# Side-chain swaps in a nanobody against a Bifidobacterium nucleotidyltransferase family protein

The target was a nucleotidyltransferase family protein from Bifidobacterium.

Target sequence: MTIKLDNGKLASIVKQYGVAELYVFGSVARDEALPDSDVDLLYRLKPGATLGMLSRQQLIDDLQHLFGREVSLLSYDSLIRHAQKSRASRMFLEHITPDLIRIV

Starting nanobody, numbered sequentially along the chain: QVQLQESGGGLVQPGGSLRLSCAASGSISSIKSMGWYRQAPGKQREQVATIASSGTTNYADSVKGRFTISRDNAKNTVYLQMNSLKPEDTAVYYCNALLTDSSGDLLLSWGQGTQVTVSS

Here is the predicted structure of the unmutated complex.
């Protein structure tokens, strides 16, 4: 199966926000997505970069426009930190890690 | 259109070796990365190994030292050399590619899979 992820704009979009790495996970990464499935994304920022709530929402909006689908966006570094404190977060991180596909 | 075709799966005894191949064909401008994933019965598909156009590789901890991913850019082909195979390596192995097609679109493409069975 082949899924279109980008029409040439993805790298420039995420660069504006200081994103160093972007991964797809979930149904898209497992080749289980339906035509209207959400795109689940995990990001890491460049060292020293920050992403505030307004900028994160703008990035989500830009990615939703690009993909034509709803986007769920999670911070990898934030998830790693929470996994140290929460069994639920640790189980979630362990669940998604095998299906991560780097797209940036 | 883009297609991925895996080959090289089969039945092998524990300790044995197999070499998987995955060829990408169709209207391809460039390949950013290729990878091997596997799915055992009742489990989710998991990453085994990836190789970027830069040559950078990544491996799952469970296969490090036993599996080697490599690529032939001229053939748009990726290989997985699988040594010291164990019963827990039994799965359907899938290839994927993150690529730019001839129209400039970024695509994620999957093969149909090849069965690897490691049985004593």
């Amino acid at each position: 199966m082949t899924i279109k992820l980008d029409n040439g704009k993805l790298a420039s979009i995420v660069k504006q926000y200081g994103v160093a790495e972007l991964y797809v996970f979930g149904s898209v990464a497992r080749d289980e997505a339906l035509p209207d499935s959400d795109v689940d994304l995990l990001y890491r920022l460049k060292p020293g970069a920050t992403l505030g709530m307004l900028s994160r929402q703008q990035l989500i909006d830009d990615l939703q426009h690009l993909f034509g689908r709803e986007v769920s966006l999670l911070s990898y570094d934030s998830l790693i930190r929470h996994a140290q404190k929460s069994r639920a977060s640790r189980m979630f991180l362990e669940h998604i890690t095998p299906d991560l596909i780097r797209i940036v | 259109q883009v297609q991925l075709q895996e080959s090289g799966g089969g039945l092998v005894q524990p300790g044995g070796s197999l070499r998987l191949s995955c060829a990408a064909s169709g209207s391809i401008s460039s390949i950013k990365s290729m990878g091997w994933y596997r799915q055992a019965p009742g489990k989710q598909r998991e990453q085994v190994a990836t190789i970027a156009s830069s040559g950078t590789t990544n491996y799952a901890d469970s296969v490090k030292g036993r599996f080697t991913i490599s690529r032939d850019n001229a053939k748009n082909t990726v290989y997985l050399q699988m040594n010291s195979l164990k019963p827990e390596d039994t799965a359907v192995y899938y290839c994927n590619a993150l690529l730019t097609d001839s129209s400039g679109d970024l695509l994620l493409s999957w093969g149909q899979g090849t069965q690897v069975t490691v049985s004593s």

All structures and binding effects described here were predicted by computation, and none was measured in a laboratory.

## Trial 1: L108F

The swap L108F, in the binder's CDR3 loop, came out behind the starting nanobody in the prediction. Neither design could be placed reliably on the target, so no contacts explained why an aromatic ring did less well than the smaller leucine. The starting nanobody remained the parent sequence, the design on which the next swap was made.

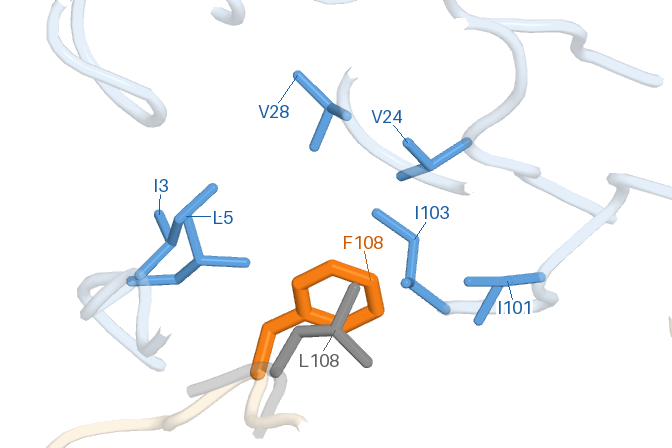
Binder swap L108F, with the old side chain in gray, the new one in orange and target residues I3, L5, V24, V28, I101 and I103 in blue. The close-ups each come from a single predicted structure, whose polar contacts are dashed; the text counts only contacts that most of the models share.

## Trial 2: G104S

With G104S in CDR3, predicted binding was essentially unchanged. Serine added a small hydroxyl-bearing side chain where glycine had none, but the binding geometry was uncertain with either residue. The swap was not kept.

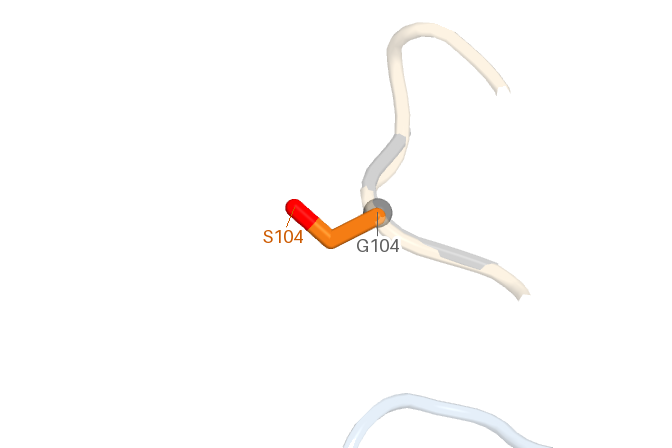
Binder swap G104S, with no target residue near enough to be drawn.

## Trial 3: L108N

Computed binding went down with L108N. This put a polar amide of similar size in place of the hydrophobic CDR3 leucine, although without a dependable model of either complex the loss could not be traced to a contact. The parent sequence retained L108.

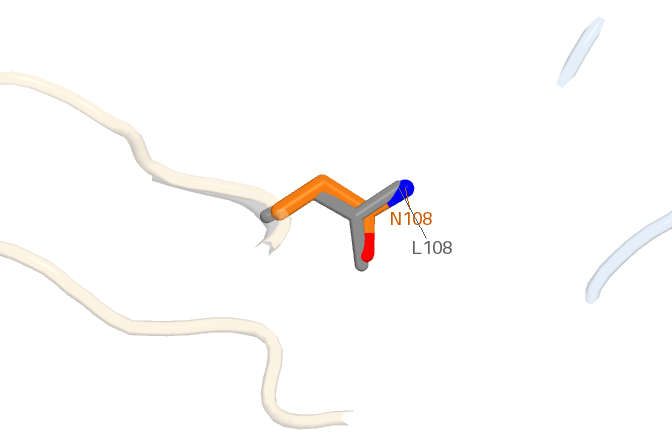
Binder swap L108N, with the old binder superimposed on the new pose and no target residue close enough to show.

## Trial 4: D105E

The CDR3 swap D105E gave weaker predicted binding and was dropped. Glutamate preserved the negative charge and extended it by one methylene group. Both designs lacked a well-defined position on the target, which left the cause open.

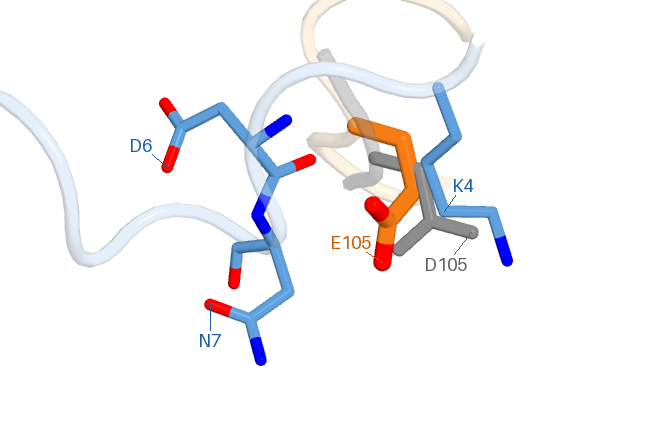
Binder swap D105E beside target residues K4, D6 and N7.

## Trial 5: L106G and S109T

A variant carrying both L106G and S109T in CDR3 was expected to be a weaker binder than the parent sequence. The first swap removed a hydrophobic side chain and allowed more backbone freedom, while the second added a methyl group beside a hydroxyl. No trustworthy contacts were available, and this trial alone could not separate the two effects. The pair was discarded.

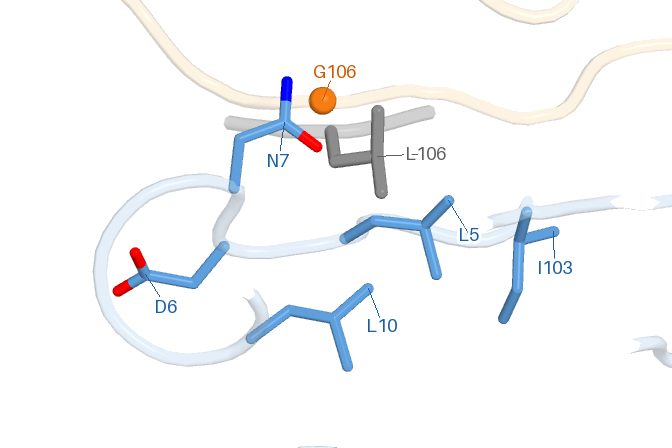
Binder swap L106G with target residues L5, D6, N7, L10 and I103.

## Trial 6: L107P

Predicted binding was reduced by L107P, also in CDR3, and the parent sequence stayed as it was. Proline restricts the backbone and lacks an amide hydrogen, which may have disfavored a useful loop shape. Neither complex was modelled with enough certainty to check this.

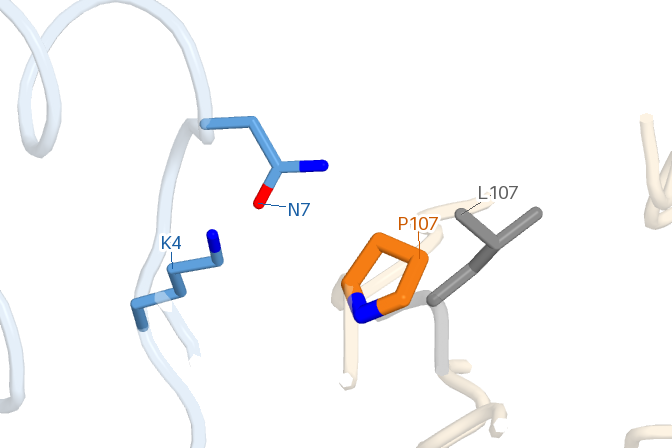
Binder swap L107P near target K4 and N7, with the old binder superimposed on the new pose.

## Trial 7: S109T

On its own, S109T came out far ahead in the prediction and was adopted into the parent sequence. The nanobody now had a well-defined position on the target, in which binder T109 lay against target T2, in the N-terminal loop, and formed a hydrogen bond with it.

Threonine's branched side chain favors an extended backbone, so it may have helped CDR3 line up with the adjoining target strand. The local contacts alone did not explain so large a gain. The result also implicated L106G as the harmful swap in trial 5.

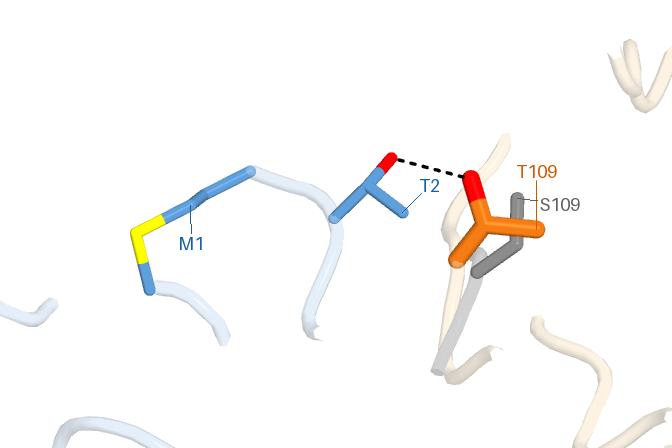
Binder swap S109T next to target residues M1 and T2.

## Trial 8: L108N

When L108N was made in the parent sequence containing T109, predicted binding was much weaker. Binder L108 had formed a backbone-to-backbone hydrogen bond with target I3 and nestled against I3 and I101, strand residues from opposite ends of the target chain. With asparagine, the nanobody could no longer be placed reliably. A polar amide was probably a poor partner for the two isoleucines, and the swap was rejected.

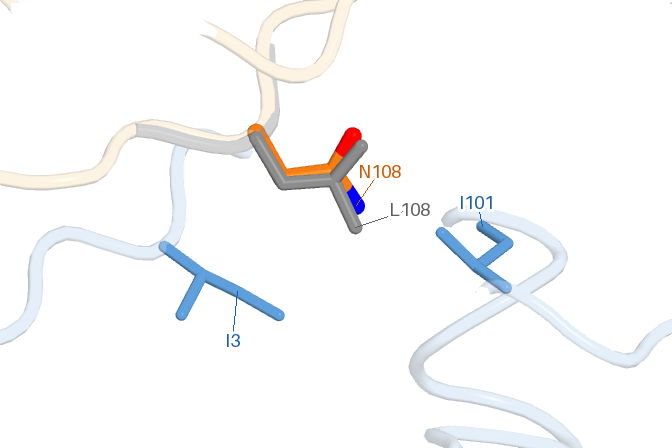
Binder swap L108N with target I3 and I101, the variant superimposed on the earlier design's pose.

## Trial 9: L108A

Computed binding went down sharply with L108A, so leucine stayed. The variant had no dependable binding geometry. Alanine is nonpolar, but its methyl group was presumably too short to reach across target I3 and I101 as leucine had, suggesting that this position needed bulk as well as hydrophobicity.

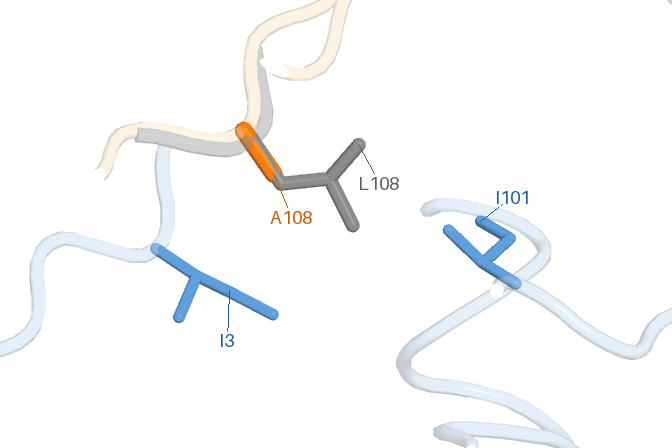
Binder swap L108A overlaid on the earlier design's pose, beside target I3 and I101.

## Trial 10: D105F

Predicted binding was improved by D105F, which joined the parent sequence. Binder D105 had touched target K4 and L5 and formed a salt bridge with K4, but it also sat near the negative charge of target D6. Phenylalanine gave up the salt bridge and lay along K4, L5 and D6. Relief of charge repulsion and broader coverage of the strand plausibly outweighed the lost ion pair. Glutamate in trial 4 had kept the negative charge.

Elsewhere, the hydrogen bond from the backbone of binder G104 to target N7 became one between the two backbones. A salt bridge between binder D101 and target K4 disappeared, as did a hydrogen bond from the backbone of binder R45 to target E32.

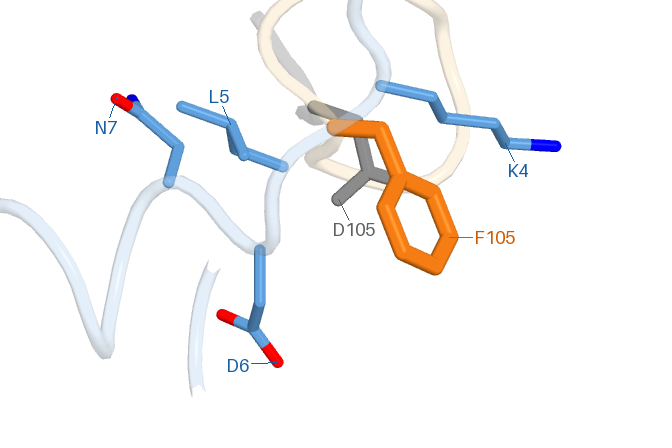
Binder swap D105F alongside target residues K4, L5, D6 and N7.

## Trial 11: L98F

The CDR3 swap L98F came out far behind in the prediction and was not retained. Binder L98 had rested against I103 in the target's C-terminal strand, whereas the phenylalanine variant had no reliable placement. The larger, rigid ring may have been too bulky for the space beside that strand.

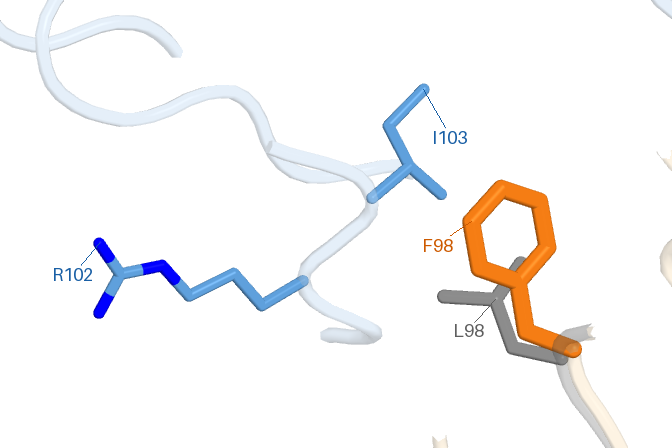
Binder swap L98F with target R102 and I103, the variant superimposed on the earlier design's pose.

## Trial 12: L108Q

With L108Q, the nanobody was expected to be a much weaker binder. Leucine's contacts with target I3 and I101, including the backbone hydrogen bond to I3, gave way to an uncertain binding geometry. Glutamine is longer than asparagine but also polar, so extra reach apparently could not replace a hydrophobic fit. The parent sequence again kept L108.

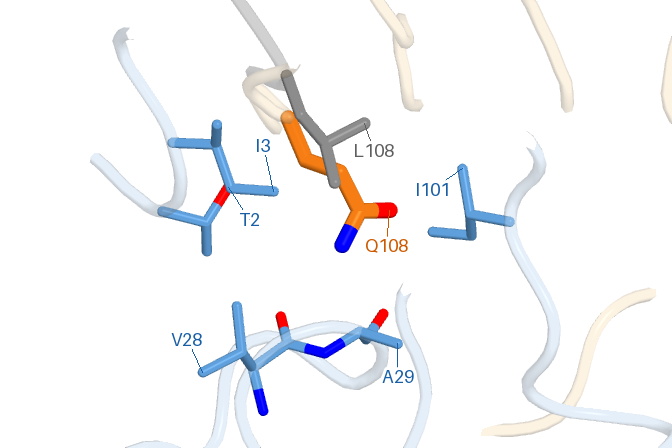
Binder swap L108Q overlaid on the earlier design's pose, among target T2, I3, V28, A29 and I101.

## Trial 13: T100I and G104D

Together, the CDR3 swaps T100I and G104D made predicted binding stronger, and both were carried forward. Each involved target N7, where the N-terminal strand gives way to a helix. Binder T100 had only grazed N7, while the larger isoleucine sat firmly against it. Binder D104 preserved glycine's backbone-to-backbone hydrogen bond with N7 and added a hydrogen bond through its side chain.

A carboxylate is a good acceptor for an asparagine amide, so the new bond, the closer packing or both could have helped. Neither swap was tested alone.

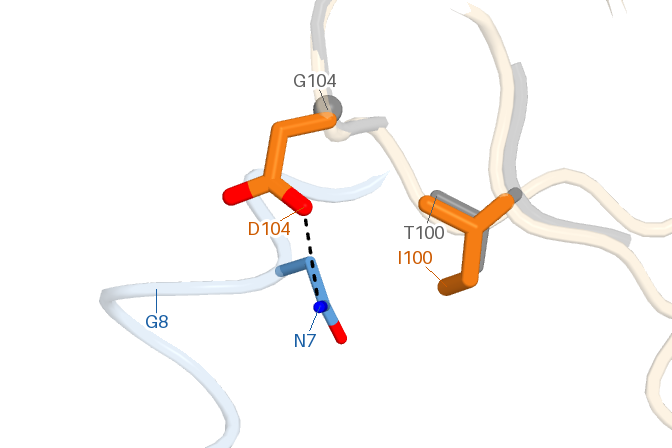
Binder swaps G104D and T100I with target residues N7 and G8.

## Trial 14: L98V

Computed binding went up with L98V, and this variant became the parent sequence. Valine maintained leucine's contact with target I103, and binder K32, in CDR1, gained a hydrogen bond to the backbone of that same residue. The shorter hydrophobic side chain may have let the target strand approach more closely, an interpretation consistent with the large predicted loss for phenylalanine.

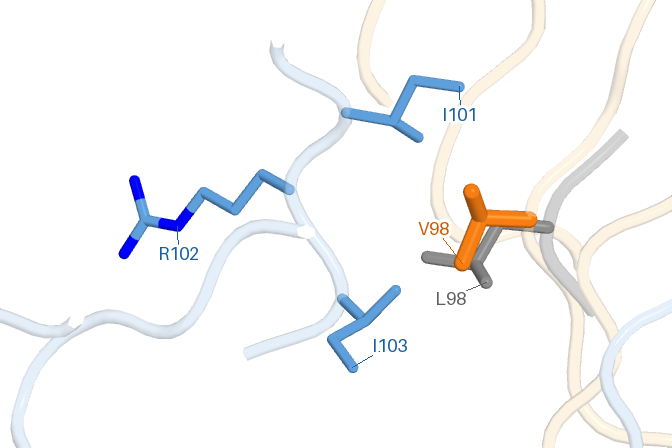
Binder swap L98V beside target residues I101, R102 and I103.

## Trial 15: F105R and L106Q

Combining F105R and L106Q in CDR3 greatly reduced predicted binding, and neither swap was kept. Binder R105 lost the ring's contacts with target K4, L5 and D6 and brought a positive charge near that of K4. Binder Q106 kept the backbone hydrogen bond with target L5 but lost leucine's packing against L5 and I103.

New hydrogen bonds formed from Q106 to the backbone of target I103 and from binder framework residue Y37 to the backbone of target L100. These apparently did not offset the lost packing and the charge repulsion, though the share due to each swap was unresolved.

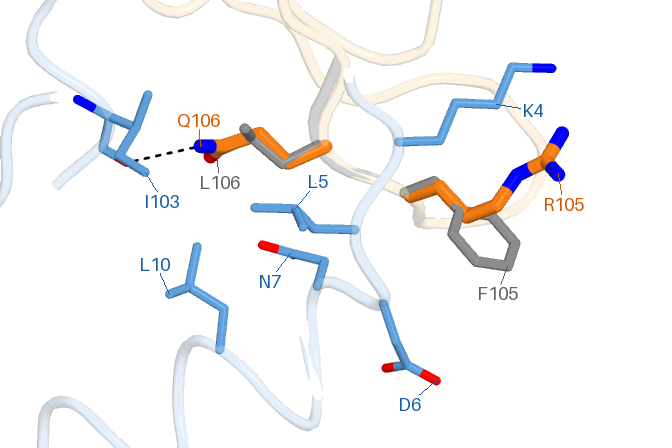
Binder swaps L106Q and F105R with target residues K4, L5, D6, N7, L10 and I103.

## Trial 16: T109S

The reverse swap T109S left predicted binding about the same, and the parent sequence kept threonine. By this stage binder T109 only brushed target T2, and serine made similarly light contact with M1 and T2. Threonine's large early benefit therefore seemed to depend on context, perhaps because the later swaps held CDR3 in place without it.

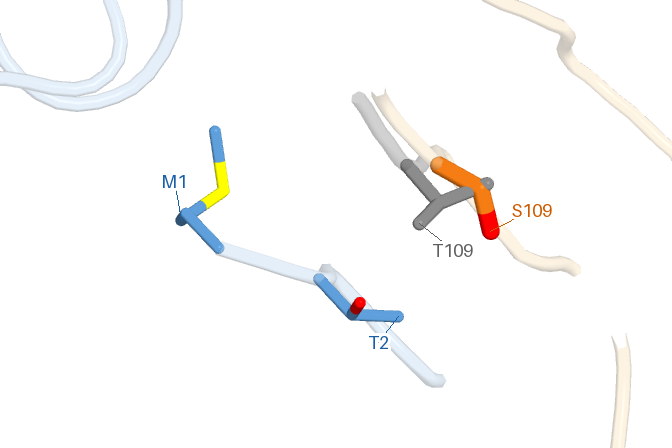
Binder swap T109S next to target residues M1 and T2.

## The design carrying L98V, T100I, G104D, F105 and T109

The best design overall was the one from trial 14, which combined L98V, T100I, G104D, D105F and S109T, all in CDR3. It came out far ahead of the starting nanobody in the prediction, and its interface was modelled with confidence.

Final sequence: QVQLQESGGGLVQPGGSLRLSCAASGSISSIKSMGWYRQAPGKQREQVATIASSGTTNYADSVKGRFTISRDNAKNTVYLQMNSLKPEDTAVYYCNAVLIDSSDFLLLTWGQGTQVTVSS

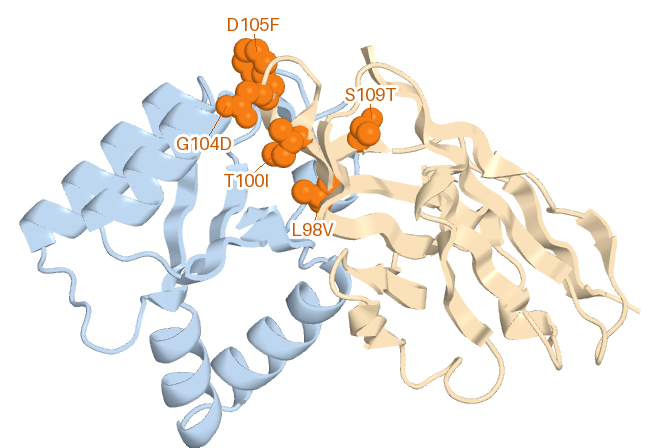
The whole final complex, with the target in pale blue, the binder in pale orange and side chains that differ from the start as orange spheres.

## What the predictions favored for this target

The predictions favored a CDR3 that ran along the target's N-terminal strand, with backbone hydrogen bonds joining binder L108, L106 and D104 to target I3, L5 and N7, respectively. The two leucines also reached the C-terminal strand, L108 spanning target I3 and I101 and L106 spanning L5 and I103. Between them, binder L107 leaned on target K4. The binder's framework extended the interface, with Q44 against target R30, W110 against D31 and Q47 sharing a backbone hydrogen bond with P98, although these positions were never varied.

Around this core, the preferred binder side chains were a compact hydrophobic one at 98, next to target I103 and accompanied by the K32 hydrogen bond, and an uncharged aromatic one at 105, across target K4 to D6. Isoleucine at 100 and aspartate at 104 were favored as a pair at target N7. Threonine at 109 mattered greatly in the starting nanobody, but serine served about as well in the final design.

The predictions argued against polar, very small or aromatic replacements for binder L108, a bulky ring at 98 and proline at 107. Charge at 105 appeared unfavorable, probably because target K4 and D6 offered a like charge to either sign, although arginine was tested only in a pair. Replacing L106 with glycine or glutamine also appeared costly, again judging from paired swaps. Added hydrogen bonds accompanied stronger predicted binding where hydrophobic contacts were preserved, and did not rescue the variant that gave those contacts up.